Student: The target is a bacterial HIT domain-containing protein, or possibly one domain of it, and the binder is a nanobody.

Target sequence: MTRAADCPLCESDGGVVVWRNAALRVVLPDEPDYPGFCRVIWEDHVAELSDLDAPSRGQLFDAIVVVERVLRAHLACDKVNVASLGNMVAHQHWHVIPRFRDDAHFPQSVWSARQREVAPDVLTARRARAATVGIALRDALDNAFAPRP

Starting nanobody: QVQLQESGGGLVQPGGSLRLSCAASGFTLGYYTMSWVRQAPGEGREWVSYILAEAGNTYYADSVKGRFTIARDNVKNTLYLLMDSLKSDDTAVYYCARSKELFGVNVKLSTLGVWGQGTQVTVSS

Modelled complex:
């Protein structure tokens, strides 16, 4: 297992873990304006996507696609953003972000200037719907990565 | 022992400039979204500016936009607020704050987890 000193994703999980195997983990950070915001984080400290071999990239993107599908079905969001940056934390991690046309930043990325304040009752309803997304993610990921009978 | 220590406040005339510094210890400043928040006498805390961890995008309250600049020095592990064209309305205690979450894309007062002690800025003729 490859680790790096002073890497926060080697030293901690990067959020509440909802699913993990030997290769990667799926976590929920506390992002109150973006209920259901997930990260898919590779377990070993690998900086660039091309430093992963083809089977590992396949497994990573299979997990990302499962997460995206669960978010779409569970939250009925308008879009899902999938992004990896890594300028400050090089350790391979992917943000998977449910987007609504009236969310705080739409149509811009969550890294842009806020466009609006989301109505409190709308956000409360989204948070309530997202409360069980961890269970849905675990179930879907367990099924997708189970050995075939 | 995660700590933030502000410095650089003081008394300045309207139209003047100041540079506030916030030294971070016990964590790498660049991994978190960092903020400046101010509190005028008798008022609640007001968000001034923030800089995002991942993309490094900067944001400013309308009241300071064009006059204030947030900057981060990852080598010195220090956050700055460069304040120009100061007005009496800018008089406040200025706090440096760190997001609770690693990366921290959702920036609200409730998502800030580490606070400095504050530094006084007084703009008076």
């Amino acid at each position: 297992m490859t680790r790096a000193a002073d890497c926060p994703l080697c030293e901690s999980d990067g959020g509440v873990v909802v699913w993990r195997n030997a290769a990667l983990r799926v976590v929920l950070p506390d992002e109150p304006d973006y209920p259901g915001f997930c990260r898919v984080i590779w377990e070993d400290h690998v900086a660039e996507l091309s430093d992963l071999d083809a089977p590992s990239r396949g497994q990573l993107f299979d997990a990302i696609v499962v997460v995206e599908r669960v978010l779409r079905a569970h939250l009925a969001c308008d879009k899902v953003n999938v992004a990896s940056l890594g300028n400050m934390v090089a350790h391979q991690h992917w943000h998977v972000i449910p987007r609504f046309r009236d969310d705080a930043h739409f149509p811009q990325s969550v890294w842009s200037a806020r466009q609006r304040e989301v109505a409190p009752d709308v956000l409360t309803a989204r948070r309530a719907r997202a409360a069980t997304v961890g269970i849905a993610l675990r179930d879907a990921l367990d099924n997708a990565f189970a050995p075939r009978p | 022992q995660v700590q933030l220590q502000e410095s650089g406040g003081g008394l300045v005339q309207p139209g003047g400039s100041l540079r506030l510094s916030c030294a971070a210890s016990g964590f790498t400043l660049g991994y978190y979204t960092m903020s400046w928040v101010r509190q005028a006498p008798g008022e609640g805390r007001e968000w001034v500016s923030y800089i995002l961890a991942e993309a490094g995008n900067t944001y400013y309250a309308d009241s300071v936009k064009g006059r204030f600049t947030i900057a981060r020095d990852n080598v010195k592990n220090t956050l700055y607020l460069l304040m120009d064209s100061l007005k009496s309305d800018d008089t406040a205690v200025y706090y440096c704050a760190r997001s609770k979450e690693l990366f921290g894309v959702n920036v609200k007062l409730s998502t800030l987890g580490v606070w400095g002690q504050g530094t006084q800025v007084t703009v008076s003729s």

What does the site look like?

Tutor: It is mostly loops, with some helix and strand. The nanobody's CDR1 lies against target D6, P8, M88 and V89. CDR2 gathers around target W111, and CDR3 reaches R39, H93 and the acidic stretch from D30 to D33. Numbering runs sequentially along each chain, with no antibody scheme. Every structure and effect on binding here is a model's prediction, with no assay behind it.

Student: The starting design is the current lead, then. What does Y31->V/E101->D do to it?

Tutor: That pair is predicted to be harmful. Binder Y31 hydrogen-bonds to the backbone of target D6 and rests on P8, M88 and V89, while binder E101 touches target D30. Both replacements are shorter and may not reach, but the variant cannot be placed reliably, so neither can be singled out.

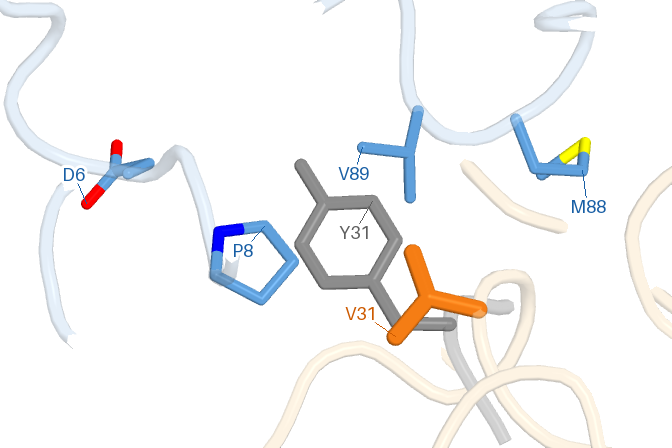
Binder Y31->V is shown with the old side chain in gray, the new one in orange, and target D6, P8, M88 and V89 in blue. Dashes in these pictures mark polar contacts in a single prediction; the text counts only contacts that most of the models share.

Student: How about Y31->L/F103->W?

Tutor: It is also predicted to be harmful. Binder F103 sits against target R39, V89 and H93, where tryptophan may be too bulky, and leucine at binder position 31 lacks tyrosine's ring and hydroxyl. With no dependable pose, these remain inferences.

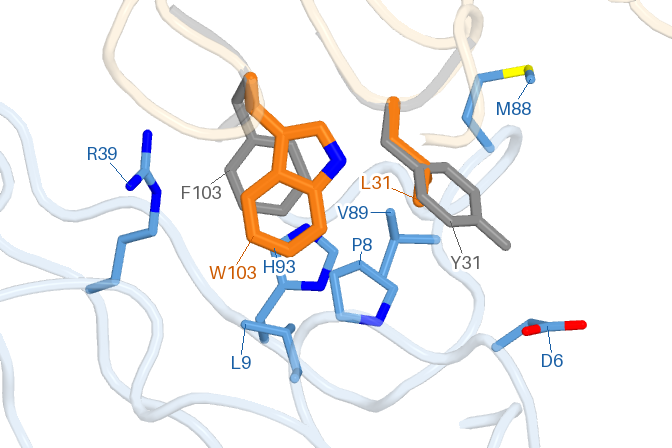
Binder Y31->L/F103->W is laid onto the earlier design's pose, near target D6, P8, R39, V89 and H93.

Student: And F103->D/V105->R?

Tutor: The prediction is again harmful. Binder V105 nestles against target E31, F37, V110 and W111, and its backbone hydrogen-bonds to E31. Both mutations put charge where a hydrophobic side chain packs, and stripping water from a charge is costly. That is a plausible cause, though the variant's placement is uncertain.

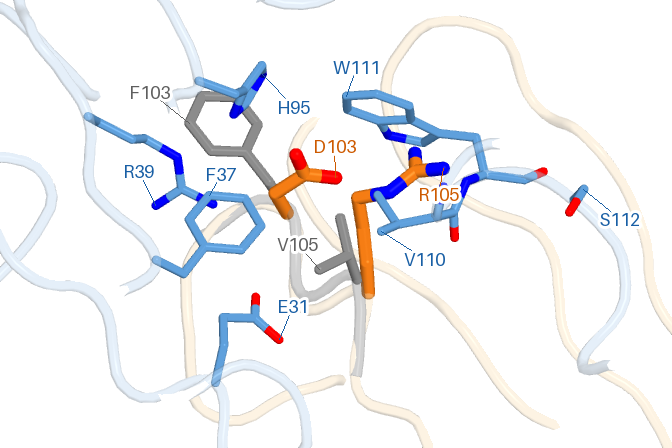
Binder F103->D/V105->R is laid onto the earlier design's pose, near target E31, F37, R39, V110 and W111.

Student: What happens with F103->L/K108->R?

Tutor: This is predicted to be very helpful, and it becomes the current lead. Binder L103 still touches target V89 and H93, and the backbones of binder L102 and L103 gain hydrogen bonds to target R39. Binder R108 keeps lysine's salt bridge to target D33 and adds one to E117, although it lies near the positive R114. Binder Y59 loses its hydrogen bond to the target S112 backbone.

Perhaps the smaller leucine lets the loop settle, while arginine's broad charged group spans both acids. The trial does not separate their contributions.

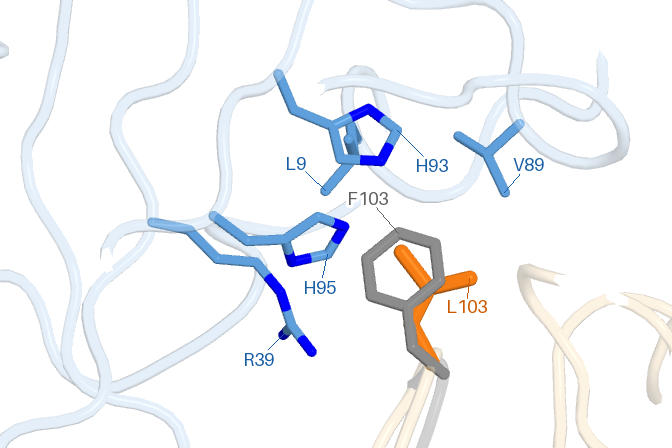
Binder F103->L is shown with target L9, R39, V89, H93 and H95.

Student: From there, what does L52->G/V105->P do?

Tutor: It is predicted to be very harmful. Binder L52 and V105 both lean on target W111. Glycine removes a side chain from that patch, and proline restricts the backbone and lacks the amide hydrogen that may bond to target E31. No trustworthy pose emerges to show which matters more.

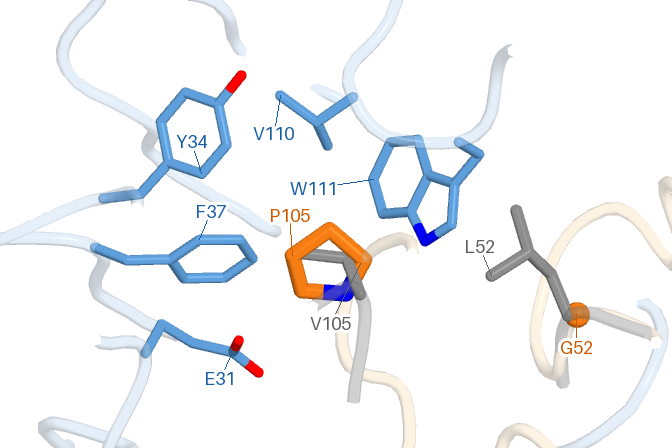
Binder L52->G/V105->P appears beside target E31, Y34, F37, V110 and W111.

Student: What about Y31->F/A55->S?

Tutor: This too is predicted to be very harmful. Phenylalanine lacks the hydroxyl that presumably bonds to target D6, and serine adds polarity where binder A55 meets target W111. Either could contribute, but without a reliable placement the contacts cannot explain so large a drop.

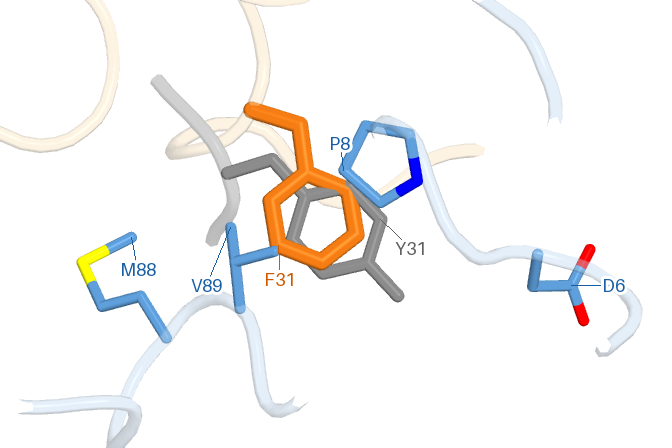
Binder Y31->F is shown with target D6, P8, M88 and V89.

Student: How does E101->A/R108->K fare?

Tutor: The model predicts it to be harmful. In the current lead, binder E101 touches target P29 and D30, and binder R108 bridges target D33 and E117. Neither replacement holds a lasting contact. The nanobody also shifts, separating binder Y31 from target D6 and binder L52 from target W111, despite new contacts around target M88 and V89. Any relief from removing a negative charge beside target D30 seems to be outweighed.

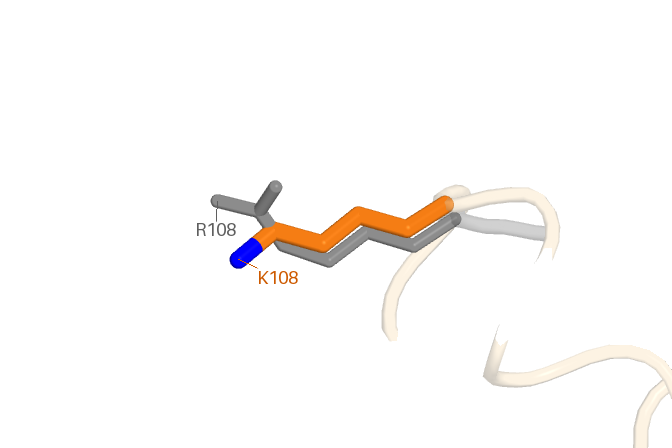
Binder R108->K is shown with the old binder laid onto the new pose and no target residue near enough to draw.

Student: And Y31->F/A53->K?

Tutor: Together they are predicted to be very harmful. Binder A53 only grazes target M88, and there may be no room for a long, charged lysine. The pose is unresolved. Both variants carrying Y31->F fall sharply, which suggests the hydroxyl matters, but each has a second mutation.

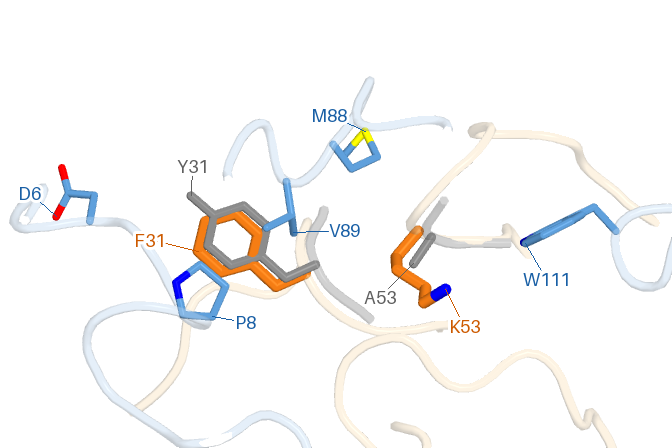
Binder Y31->F/A53->K appears with target D6, P8, M88, V89 and W111.

Student: What does T111->L do?

Tutor: It is predicted to be harmful. Either side chain touches target P32, so leucine finds no new partner. Elsewhere, binder E54 loses target W111, and binder N106 loses its packing against target P32 and a hydrogen bond to E31, though hydrogen bonds to target D33 and S112 appear. The extra bulk may nudge the neighboring residues.

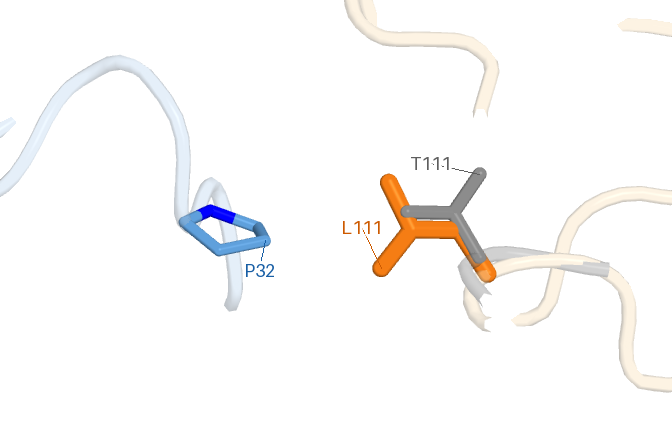
Binder T111->L is shown beside target P32.

Student: How about Y59->F/V105->I?

Tutor: This pair is predicted to be helpful, so both mutations join the current lead. Binder I105 keeps valine's contacts and also reaches target Y34. Binder F59 gives up the hydrogen bond to the target W111 backbone but still lies on S112 and A113. Meanwhile, the side chain of binder N106 switches its hydrogen bond from target E31 to D33. Isoleucine may fill the largely aromatic pocket better, though its effect is not isolated.

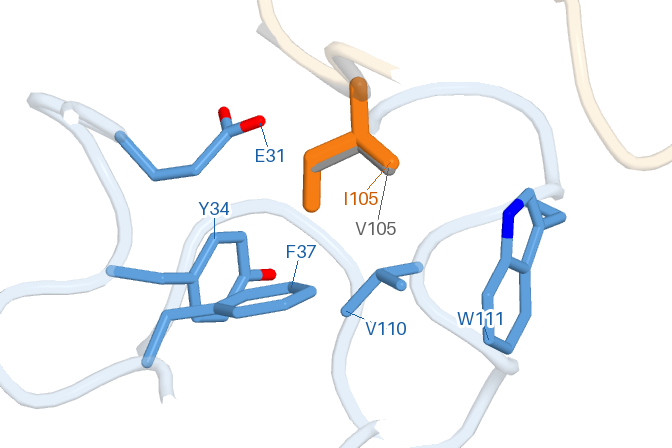
Binder V105->I is shown among target E31, Y34, F37, V110 and W111.

Student: What comes of N57->L/L103->N?

Tutor: The predicted effect is very harmful. Binder N57 hydrogen-bonds to the target W111 backbone, whereas leucine merely brushes that residue. Binder L103 bonds through its backbone to target R39 and presses against R39 and H93, whereas asparagine makes only glancing contacts. Binder E54 also loses its hydrogen bond to target H93, and binder A55 leaves target W111. Swapping polar and nonpolar character appears to loosen both spots.

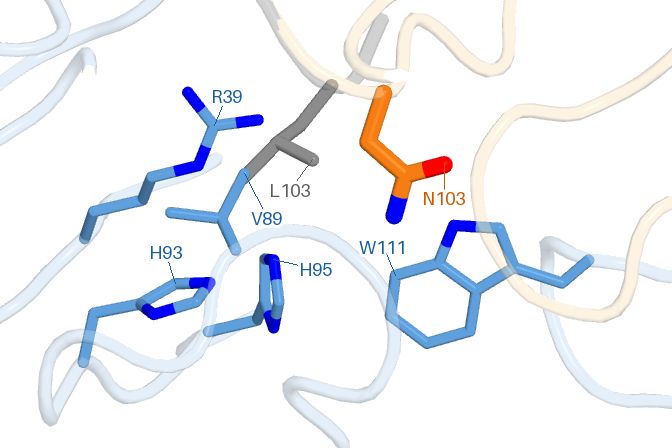
Binder L103->N appears with target R39, V89, H93, H95 and W111.

Student: And Y31->E/E101->G?

Tutor: That is predicted to be harmful. Binder E31 still touches target P8 and V89, but loses M88 and the hydrogen bond to D6. Binder G101 gives up glutamate's packing against target P29 and D30 and its hydrogen bond to the D30 backbone. Either loss could be responsible, and glycine may also make CDR3 floppier.

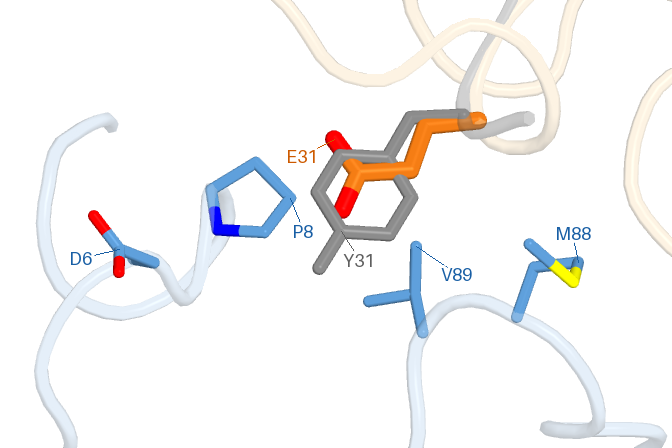
Binder Y31->E is shown with target D6, P8, M88 and V89.

Student: What about L103->V?

Tutor: Valine is predicted to be harmful here. It keeps the backbone hydrogen bond and packing with target R39, but touches V89 in place of H93. Since this mutation comes alone, it suggests that being hydrophobic is not enough and that leucine's longer reach matters.

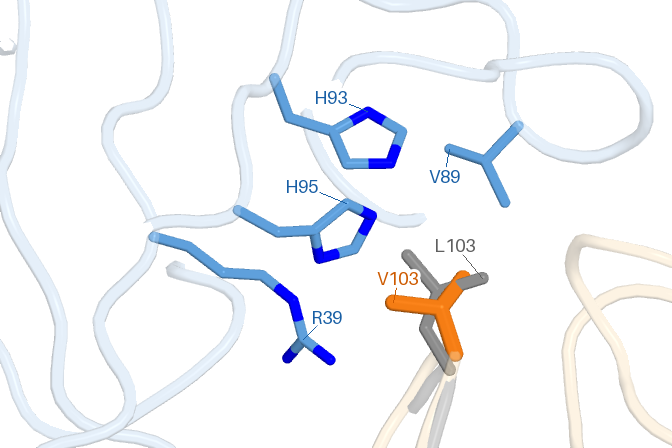
Binder L103->V appears beside target R39, V89, H93 and H95.

Student: How does N106->T fare?

Tutor: It is predicted to be helpful and is carried into the current lead. Like asparagine, binder T106 touches target P32 and bonds through its backbone to E31. In place of asparagine's hydrogen bond to target D33, it bonds to the D33 backbone and to E31, and also packs against D33. A compact side chain with a hydroxyl seems to fit this acidic loop more closely.

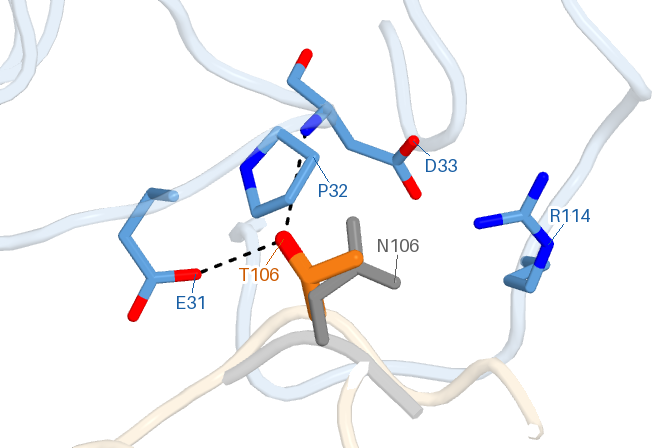
Binder N106->T is shown with target E31, P32, D33 and R114.

Student: What does F59->M/T106->N do?

Tutor: The combination is predicted to be harmful. Binder M59 meets target S112 and A113 as phenylalanine does, while binder N106 returns to its earlier contacts and gives up those threonine adds. The previous trial points to that reversal as a likely cause, leaving methionine's own effect unknown.

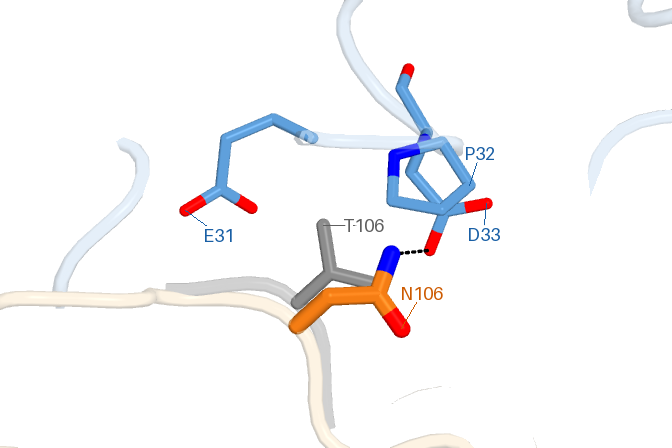
Binder T106->N appears beside target E31, P32 and D33.

Student: Which design comes out best overall?

Tutor: The one carrying Y59->F/F103->L/V105->I/N106->T/K108->R. It is predicted to be far better than the start, and its interface is modelled with confidence.

Final nanobody: QVQLQESGGGLVQPGGSLRLSCAASGFTLGYYTMSWVRQAPGEGREWVSYILAEAGNTFYADSVKGRFTIARDNVKNTLYLLMDSLKSDDTAVYYCARSKELLGITVRLSTLGVWGQGTQVTVSS

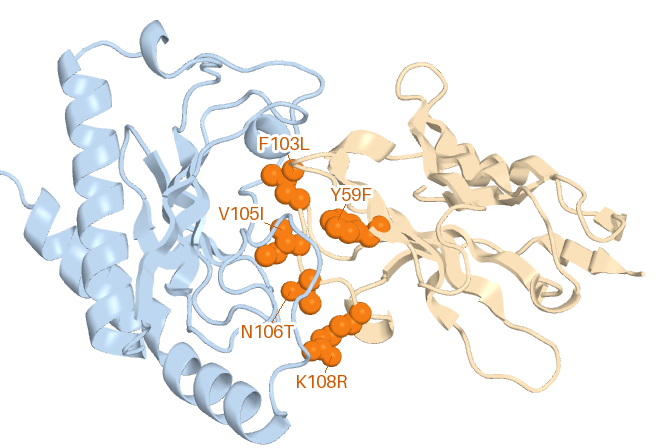
The whole final complex shows the target in pale blue and the binder in pale orange, with side chains that differ from the start as orange spheres.

Student: So what does this target want from a binder?

Tutor: In CDR3, the predictions favor nonpolar side chains of a particular size: binder L103 against target R39, V89 and H93, and binder I105 among target Y34, F37, V110 and W111. They favor polar partners for the target's acids, with binder T106 hydrogen-bonding to target E31 and D33, and binder R108 bridging target D33 and E117. Of these, only positions 103 and 106 have support from single mutations.

Elsewhere, they favor keeping binder Y31, whose ring and hydroxyl suit target P8, M88, V89 and D6, and binder E101 beside target P29 and D30. Nonpolar binder L52 and A55 cover target W111, and binder F59 lies on target S112 and A113 without a hydroxyl. Binder E54 hydrogen-bonds to target G86 and H93, though no trial varies it.

The predictions argue against shortening binder L103 to valine or enlarging binder T111 to leucine. With less certainty, since the mutations come in pairs, they also disfavor replacing binder Y31, disturbing the CDR2 residues around target W111, putting a polar or oversized side chain at binder position 103, and placing arginine or proline at 105.